# Designing a minibinder for a galactose-binding lectin

The target is the galactose-binding lectin of Enterobacter cloacae.

Target sequence: MAAPFEDLTNFERDNWNNWQAGPAGHDLYLVDASTRAVEFITRPNKNHAGEILKKTLTGLTAGYEYTWTVKIARIIGKYEAPKVSLRADGKDISAPLELKQANEWVTLSGKFKATGSQAELAVVSHVSASMGNDFRIKELKIKG

Starting binder: DFDDLDVSFEELLERVWDFRIPFLELRRIARDPRLRAAARREERRVRARRERFKERVLARIRDPAQRRLIRGSFEQAEERRREFEAYLRRLQ

A model of the two together, with the target as the first chain:
Amino acid sequence: MAAPFEDLTNFERDNWNNWQAGPAGHDLYLVDASTRAVEFITRPNKNHAGEILKKTLTGLTAGYEYTWTVKIARIIGKYEAPKVSLRADGKDISAPLELKQANEWVTLSGKFKATGSQAELAVVSHVSASMGNDFRIKELKIKG
Amino acid sequence: DFDDLDVSFEELLERVWDFRIPFLELRRIARDPRLRAAARREERRVRARRERFKERVLARIRDPAQRRLIRGSFEQAEERRREFEAYLRRLQ
């Protein structure tokens, strides 16, 4: 059984590949850090917990299992540590991951089974705080 | 400037937070080698403006918990400046 699907987002040439800010994604910026990345910084007096980055992924095959990976790194390393998970079609598909070490790229991973040709994907923040809680994402990849 | 303006503590926090934004913008500008000197000059202007504002805000805010939040927010803006300096060093 072939599984030829791949959707890769690395923000090269400022290409968001249809990823959009979610309701909790208040301030998102493309930056040149060690590589091209989107930076999530937390504005005071806002709730930063919830869906911060979203995409309607298309071209899926019902019944197939897809693996979603996200390369993410905390920045600064002071105050509140970010805690992030992955959600597909409203269901959490990874345990929340706490990012303790600044400037350390880690991979957050989850799997989901497609129920149709589309899936609603979201990166979820579990920390509402604006002091700290800053991080970067350099890659989002879905393979099946 | 805000010498005589009454603003809420919430609004002051937002104004302090905004000092992060110029350094992010300056990184984008500095990608062009022809604009790096201008980006360095603007970095110094933003930094000076931030320090003047910091003095005025901390002169008005006396509550220790509020002062800690204000100082923390200025520290985060300073980290963005340090990242800009590090970015410029990588481009050389």
């Amino acid at each position: 059984m072939a599984a030829p699907f791949e959707d890769l987002t690395n923000f090269e040439r400022d290409n968001w590949n249809n990823w959009q800010a979610g309701p909790a994604g208040h301030d998102l910026y493309l930056v040149d850090a060690s590589t091209r990345a989107v930076e999530f910084i937390t504005r005071p007096n806002k709730n930063h917990a919830g869906e911060i980055l979203k995409k309607t992924l298309t071209g899926l095959t019902a019944g197939y299992e897809y693996t979603w990976t996200v390369k993410i790194a905390r920045i600064i390393g002071k105050y509140e540590a970010p805690k992030v998970s992955l959600r597909a079609d409203g269901k959490d598909i990874s345990a929340p991951l706490e990012l303790k070490q600044a400037n350390e790229w880690v991979t957050l991973s989850g799997k989901f089974k497609a129920t149709g040709s589309q899936a609603e994907l979201a990166v979820v923040s579990h920390v509402s705080a604006s002091m700290g809680n800053d991080f970067r994402i350099k890659e989002l990849k879905i393979k099946g | 400037d805000f010498d005589d303006l009454d603003v809420s503590f919430e609004e002051l926090l937002e104004r302090v937070w905004d000092f992060r934004i110029p350094f992010l913008e300056l990184r984008r500008i500095a990608r062009d080698p022809r604009l790096r000197a201008a980006a360095r000059r603007e970095e110094r202007r933003v930094r000076a403006r931030r320090e003047r504002f910091k003095e005025r805000v901390l002169a008005r805010i006396r509550d220790p918990a509020q002062r800690r939040l204000i100082r923390g927010s200025f520290e985060q803006a300073e980290e963005r400046r340090r990242e800009f300096e590090a970015y410029l060093r990588r481009l050389q």

All structures here are computer models, and all binding outcomes are predicted from them rather than measured.

## Round 1: S73K

The binder's Ser73, in helix 3, grazes target Met131. Would S73K outcompete the starting design, our first baseline?

No, it is predicted to lose. The variant has no reliable modelled placement, so contacts cannot explain why.

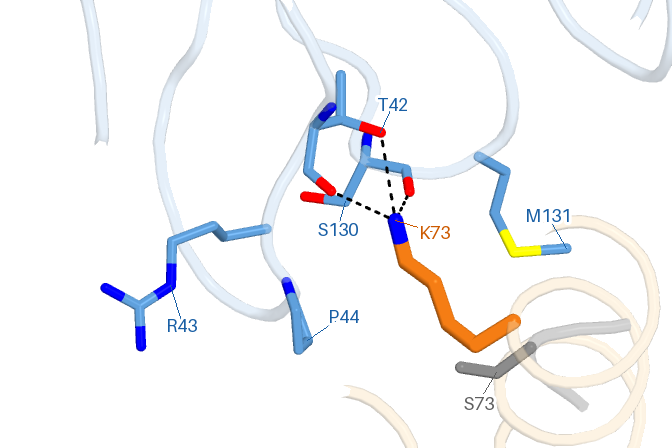
S73K near target Ser130 and Met131, with the old side chain gray, the new one orange and target residues blue. Dashes in these pictures mark polar contacts in a single prediction; the text follows the consensus of the predictions, so the two can differ.

## Round 2: F74L and Q76E

In binder helix 3, Phe74 makes no lasting target contact, while Gln76 brushes target Met131, Gly132 and Asp134. Does F74L with Q76E gain or lose affinity?

It loses predicted affinity, and no convincing complex emerges. Glutamate may be unwelcome beside Asp134, though either substitution could be responsible.

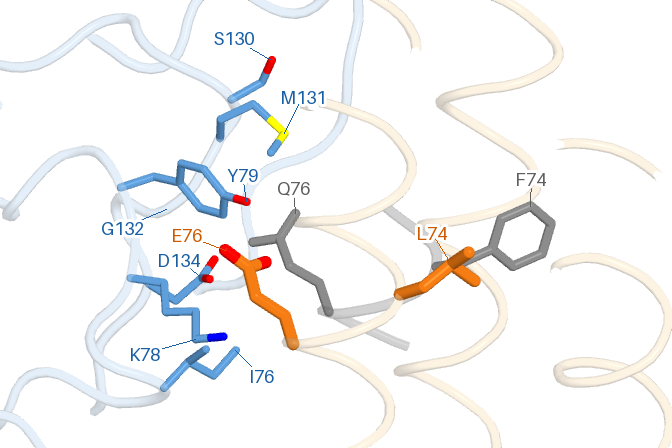
F74L and Q76E with target Met131, Gly132 and Asp134.

## Round 3: E14W and W17F

In binder helix 1, Glu14 skims target Pro44 and Asn45. Nearby Trp17 rests against target Asp27 and Ile41 through Pro44, hydrogen bonding to Thr42's backbone. Would E14W with W17F bind better or worse than the baseline?

Worse, by prediction, with no dependable binding geometry. The effects of adding one large ring and shrinking another cannot be separated.

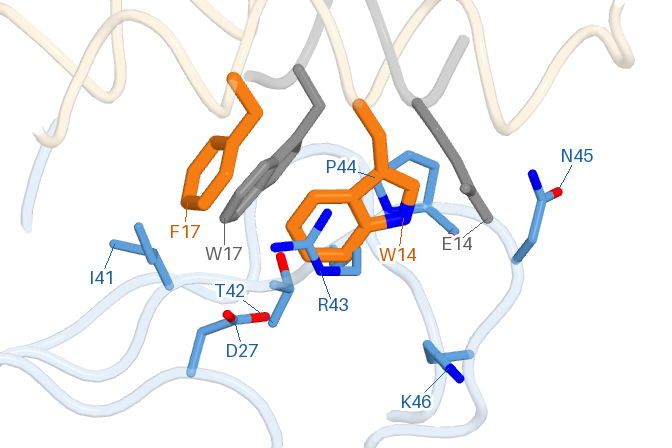
E14W and W17F overlaid on the baseline's pose, with target Asp27 and Ile41 through Lys46.

## Round 4: W17F and E83R

Binder Trp17 lies against the target loop around Arg43, and Glu83, in helix 3, forms a salt bridge with target Arg136. Does pairing W17F with E83R help or hurt?

It hurts predicted binding and leaves the placement uncertain. Turning attraction to Arg136 into repulsion is a plausible cause, though E83R is not tested alone.

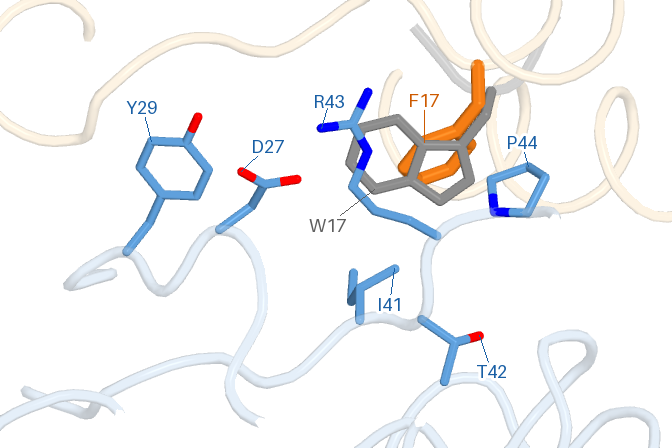
W17F with target Asp27, Tyr29 and Ile41 through Pro44.

## Round 5: E75K and R80P

In binder helix 3, Glu75 pairs with target Lys78 and hydrogen bonds to target Tyr79. Binder Arg80 pairs with target Glu39, close to target Arg136. How does E75K with R80P bind compared with the baseline?

It is expected to bind more weakly, and its contacts are unresolved. Lysine could repel Lys78, and proline could disrupt the helix.

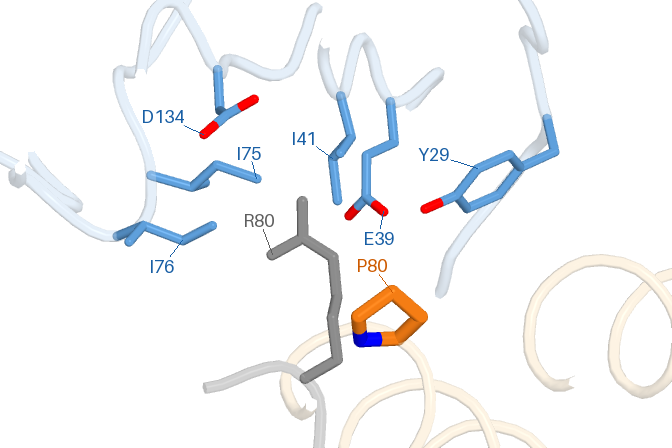
R80P with target Glu39, Ile41 and Asp134.

## Round 6: F9P and W17F

In binder helix 1, Phe9 has no consistent target partner, while Trp17 covers target Ile41 through Pro44. Would F9P with W17F outcompete the baseline?

No, it is predicted to fall behind, with no clear bound arrangement. Proline might destabilize helix 1 even without touching the target, but its share is unknown.

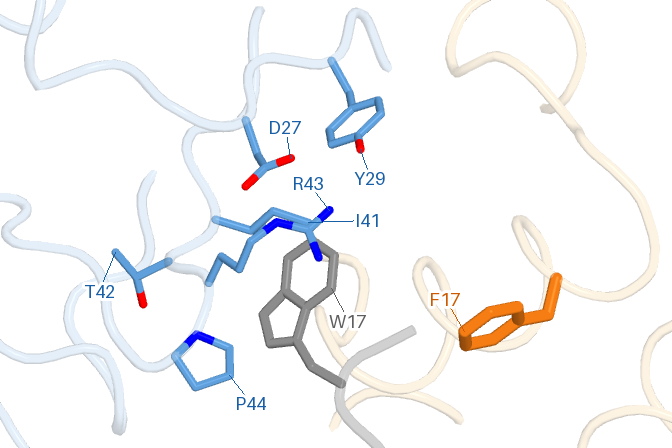
W17F overlaid on the baseline's pose, with target Asp27, Tyr29 and Ile41 through Pro44.

## Round 7: D18F and L69F

Binder Asp18, in helix 1, forms a salt bridge with target Arg43, and Leu69, in helix 3, lightly contacts target Met131. Does affinity rise or fall with D18F and L69F?

Predicted affinity falls, and the new contacts are uncertain. Phenylalanine cannot keep the salt bridge, which may contribute.

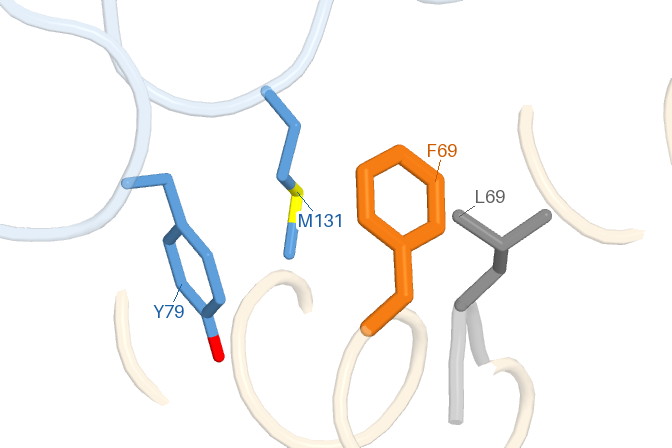
L69F with target Tyr79 and Met131.

## Round 8: L24V

Binder Leu24, in helix 1, leans on target Tyr29. Would L24V bind better or worse than the baseline, still the starting design?

Worse, in the prediction, and without a trustworthy placement. Valine is shorter and less suited to helices, so it may struggle to reach the tyrosine ring.

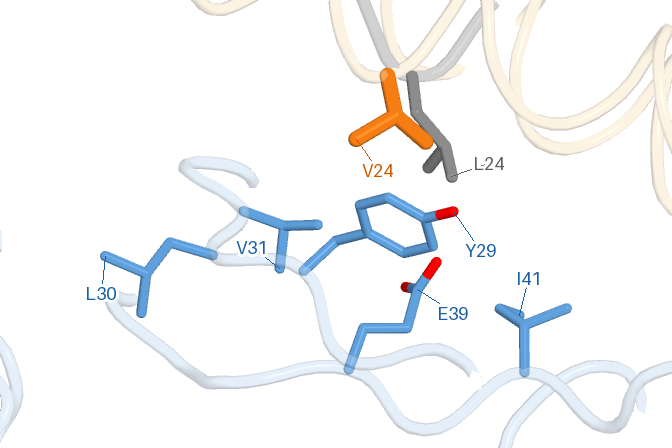
L24V with target Tyr29, Val31 and Ile41.

## Round 9: R80H

Binder Arg80 forms its salt bridge with target Glu39 while sitting near the positive target Arg136. Does R80H help or hurt?

It helps predicted binding, and R80H joins the baseline. His80 gives up the bridge and settles against target Ile41. Binder Trp17 also gains contact with target Tyr29, and binder Gln76 hydrogen bonds to the backbone of target Gly132. A compact, mostly neutral ring probably relieves repulsion from Arg136 while, unlike proline, preserving the helix.

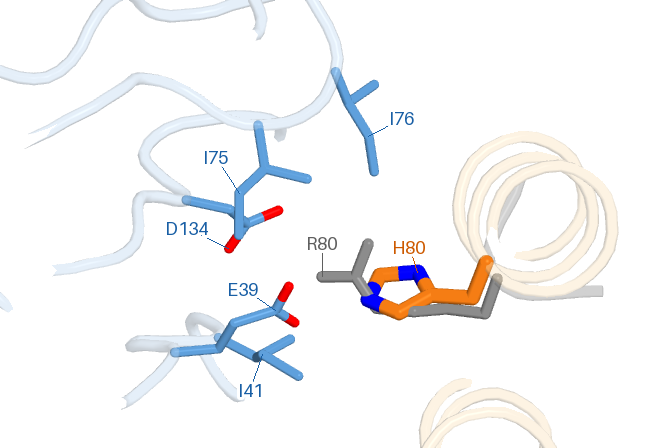
R80H with target Glu39, Ile41 and Asp134.

## Round 10: Q76E

Binder Gln76 now lies against target Tyr79 as well as bonding to target Gly132. How does Q76E compare with the new baseline?

It is predicted to bind far more weakly. The hydrogen bond survives, but the added negative charge sits near target Asp134, suggesting repulsion. Helix 1 gains some contacts but loses binder Glu10's hydrogen bond to target Asn45 and binder Glu14's packing against target Arg43.

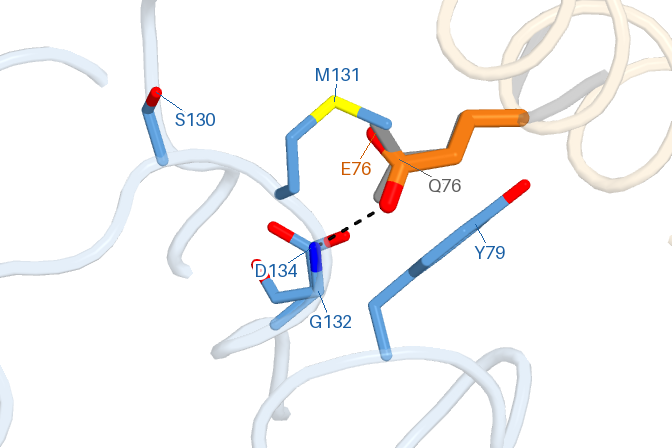
Q76E with target Tyr79, Gly132 and Asp134.

## Round 11: E10A and R20E

In binder helix 1, Glu10 contacts target Asn45, while Arg20 touches target Ile41 and forms a salt bridge with target Asp134. Would E10A with R20E outcompete the baseline?

No, it is predicted to lose by a wide margin, with no credible complex. Glu20 could repel Asp134, and alanine may sacrifice packing against Asn45.

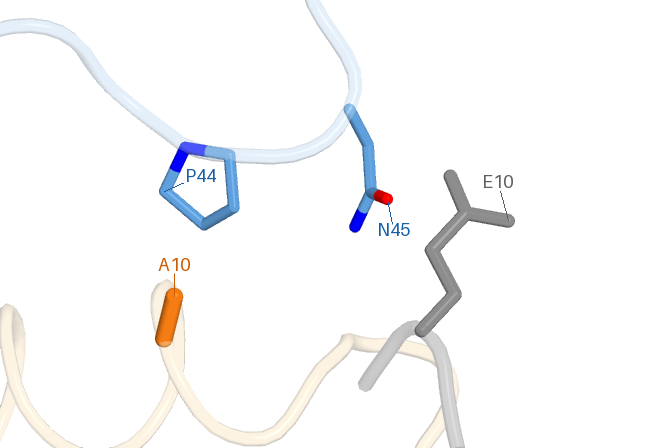
E10A overlaid on the baseline's pose, with target Pro44 and Asn45.

## Round 12: R20W

Binder Arg20 offers both packing for target Ile41 and charge for target Asp134. Does R20W gain or lose affinity?

It loses computed affinity. Trp20 still meets Ile41, but the salt bridge disappears, and binder Glu14 and Trp17 lose some packing. Bulk apparently cannot replace positive charge here.

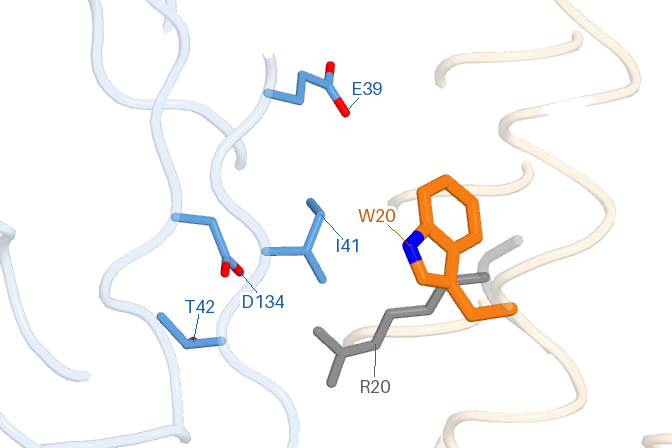
R20W with target Ile41 and Asp134.

## Round 13: E83K

Binder Glu83 pairs with target Arg136. Would E83K bind better or worse than the baseline?

Far worse, according to the prediction. No reliable structure results, but replacing a salt bridge with two facing positive charges is the likely cause.

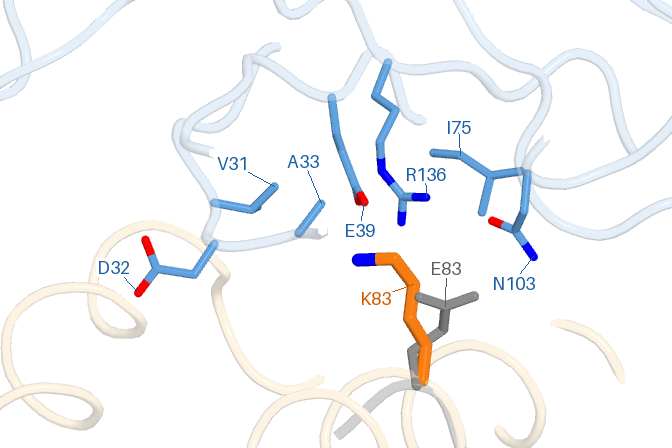
E83K overlaid on the baseline's pose, with target Glu39 and Arg136.

## Round 14: E10L

Binder Glu10 rests against target Asn45 and hydrogen bonds to it through its own backbone. Does E10L help or hurt?

It greatly hurts predicted binding, leaving the geometry unresolved. Leucine could make the same backbone bond, so the contacts do not readily explain so large a loss.

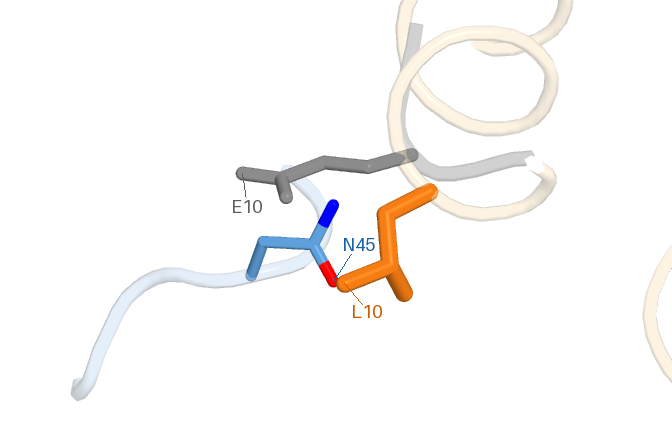
E10L with target Asn45.

## Round 15: W17F and E79V

Binder Trp17 touches target Asp27, Tyr29 and Ile41 through Pro44, while Glu79, in helix 3, lies against target Ile76. How does W17F with E79V compare with the baseline?

It is predicted to bind far more tightly, and both substitutions are carried forward. Phe17 keeps most of the packing, losing Tyr29 and the hydrogen bond to target Thr42. Val79 only grazes Ile76. Binder Gln76 gains packing against target Met131, and binder His80 hydrogen bonds to target Glu39.

Removing a negative charge near an acidic surface may help, but neither substitution can be credited alone. The earlier losses involving W17F may reflect its partners or the different baseline.

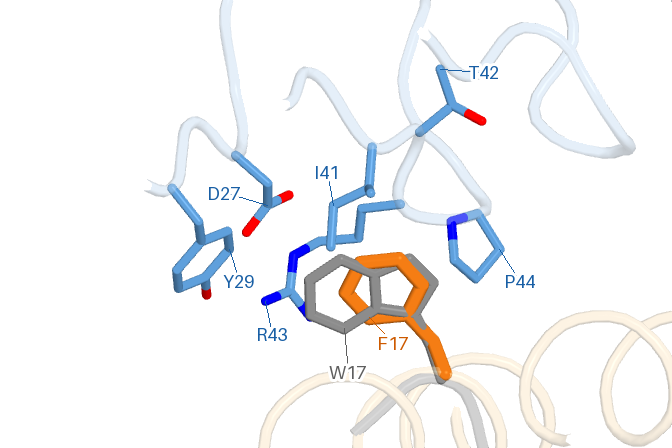
W17F with target Asp27, Tyr29 and Ile41 through Pro44.

## Round 16: D18Q and R27H

In binder helix 1, Asp18 pairs with target Arg43, and Arg27 hydrogen bonds to target Asp32's backbone, near target Arg136. Would D18Q with R27H outcompete the baseline?

Probably not; they are predicted to be evenly matched, and the baseline stays. Gln18 only brushes Arg43, while His27 nestles against target Asp32 and Ala33. New packing and less repulsion may offset the lost bonds.

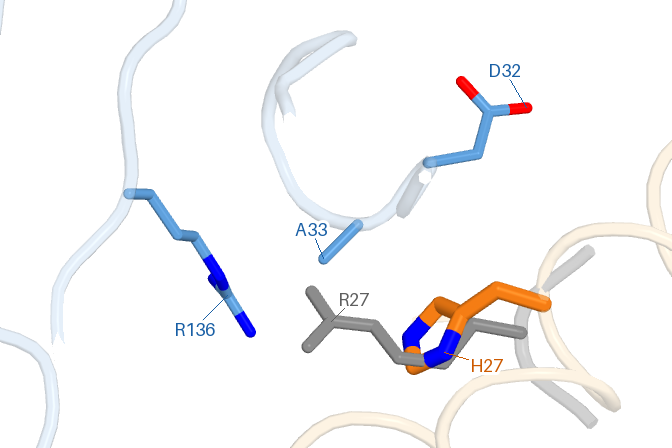
R27H with target Asp32, Ala33 and Arg136.

## Round 17: R31A and E83R

Binder Arg31, in helix 1, forms a salt bridge with target Asp32, as binder Glu83 does with target Arg136. Does R31A with E83R gain or lose affinity?

It loses predicted affinity. Ala31 makes no lasting contact. Arg83 reaches target Glu39 and Ile75 but sits near Arg136, and binder His80 loses its bond to Glu39. The new salt bridge seemingly cannot repay those removed.

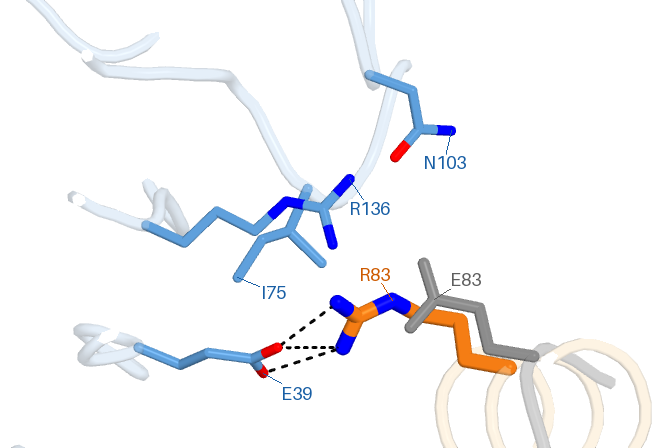
E83R with target Glu39, Ile75 and Arg136.

## The final design: W17F, E79V and R80H

The best design comes from round 15 and is predicted to bind far better than the start.

Final sequence: DFDDLDVSFEELLERVFDFRIPFLELRRIARDPRLRAAARREERRVRARRERFKERVLARIRDPAQRRLIRGSFEQAEVHRREFEAYLRRLQ

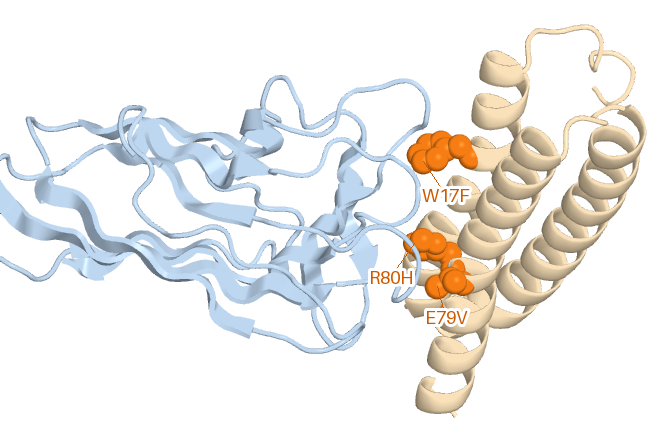
The final complex, with the target pale blue, the binder pale orange and the W17F, E79V and R80H side chains as orange spheres.

## What does this target want from a binder?

On binder helix 1, the predictions favor an aromatic ring at 17 against target Ile41 through Pro44, and leucine over valine at 24 beside target Tyr29. They also favor arginine at 20 facing target Asp134 and glutamate at 10 beside target Asn45.

On helix 3, they favor neutral glutamine at 76, compact histidine at 80 near target Glu39, and a negative charge at 83 facing target Arg136. Valine at 79 is supported only together with Phe17. The salt bridges from binder Asp18, Arg31 and Glu75 persist, though none is tested alone.

The predictions argue against acids near target Asp134, positive charges at binder positions 80 and 83, and, less directly, prolines within either helix.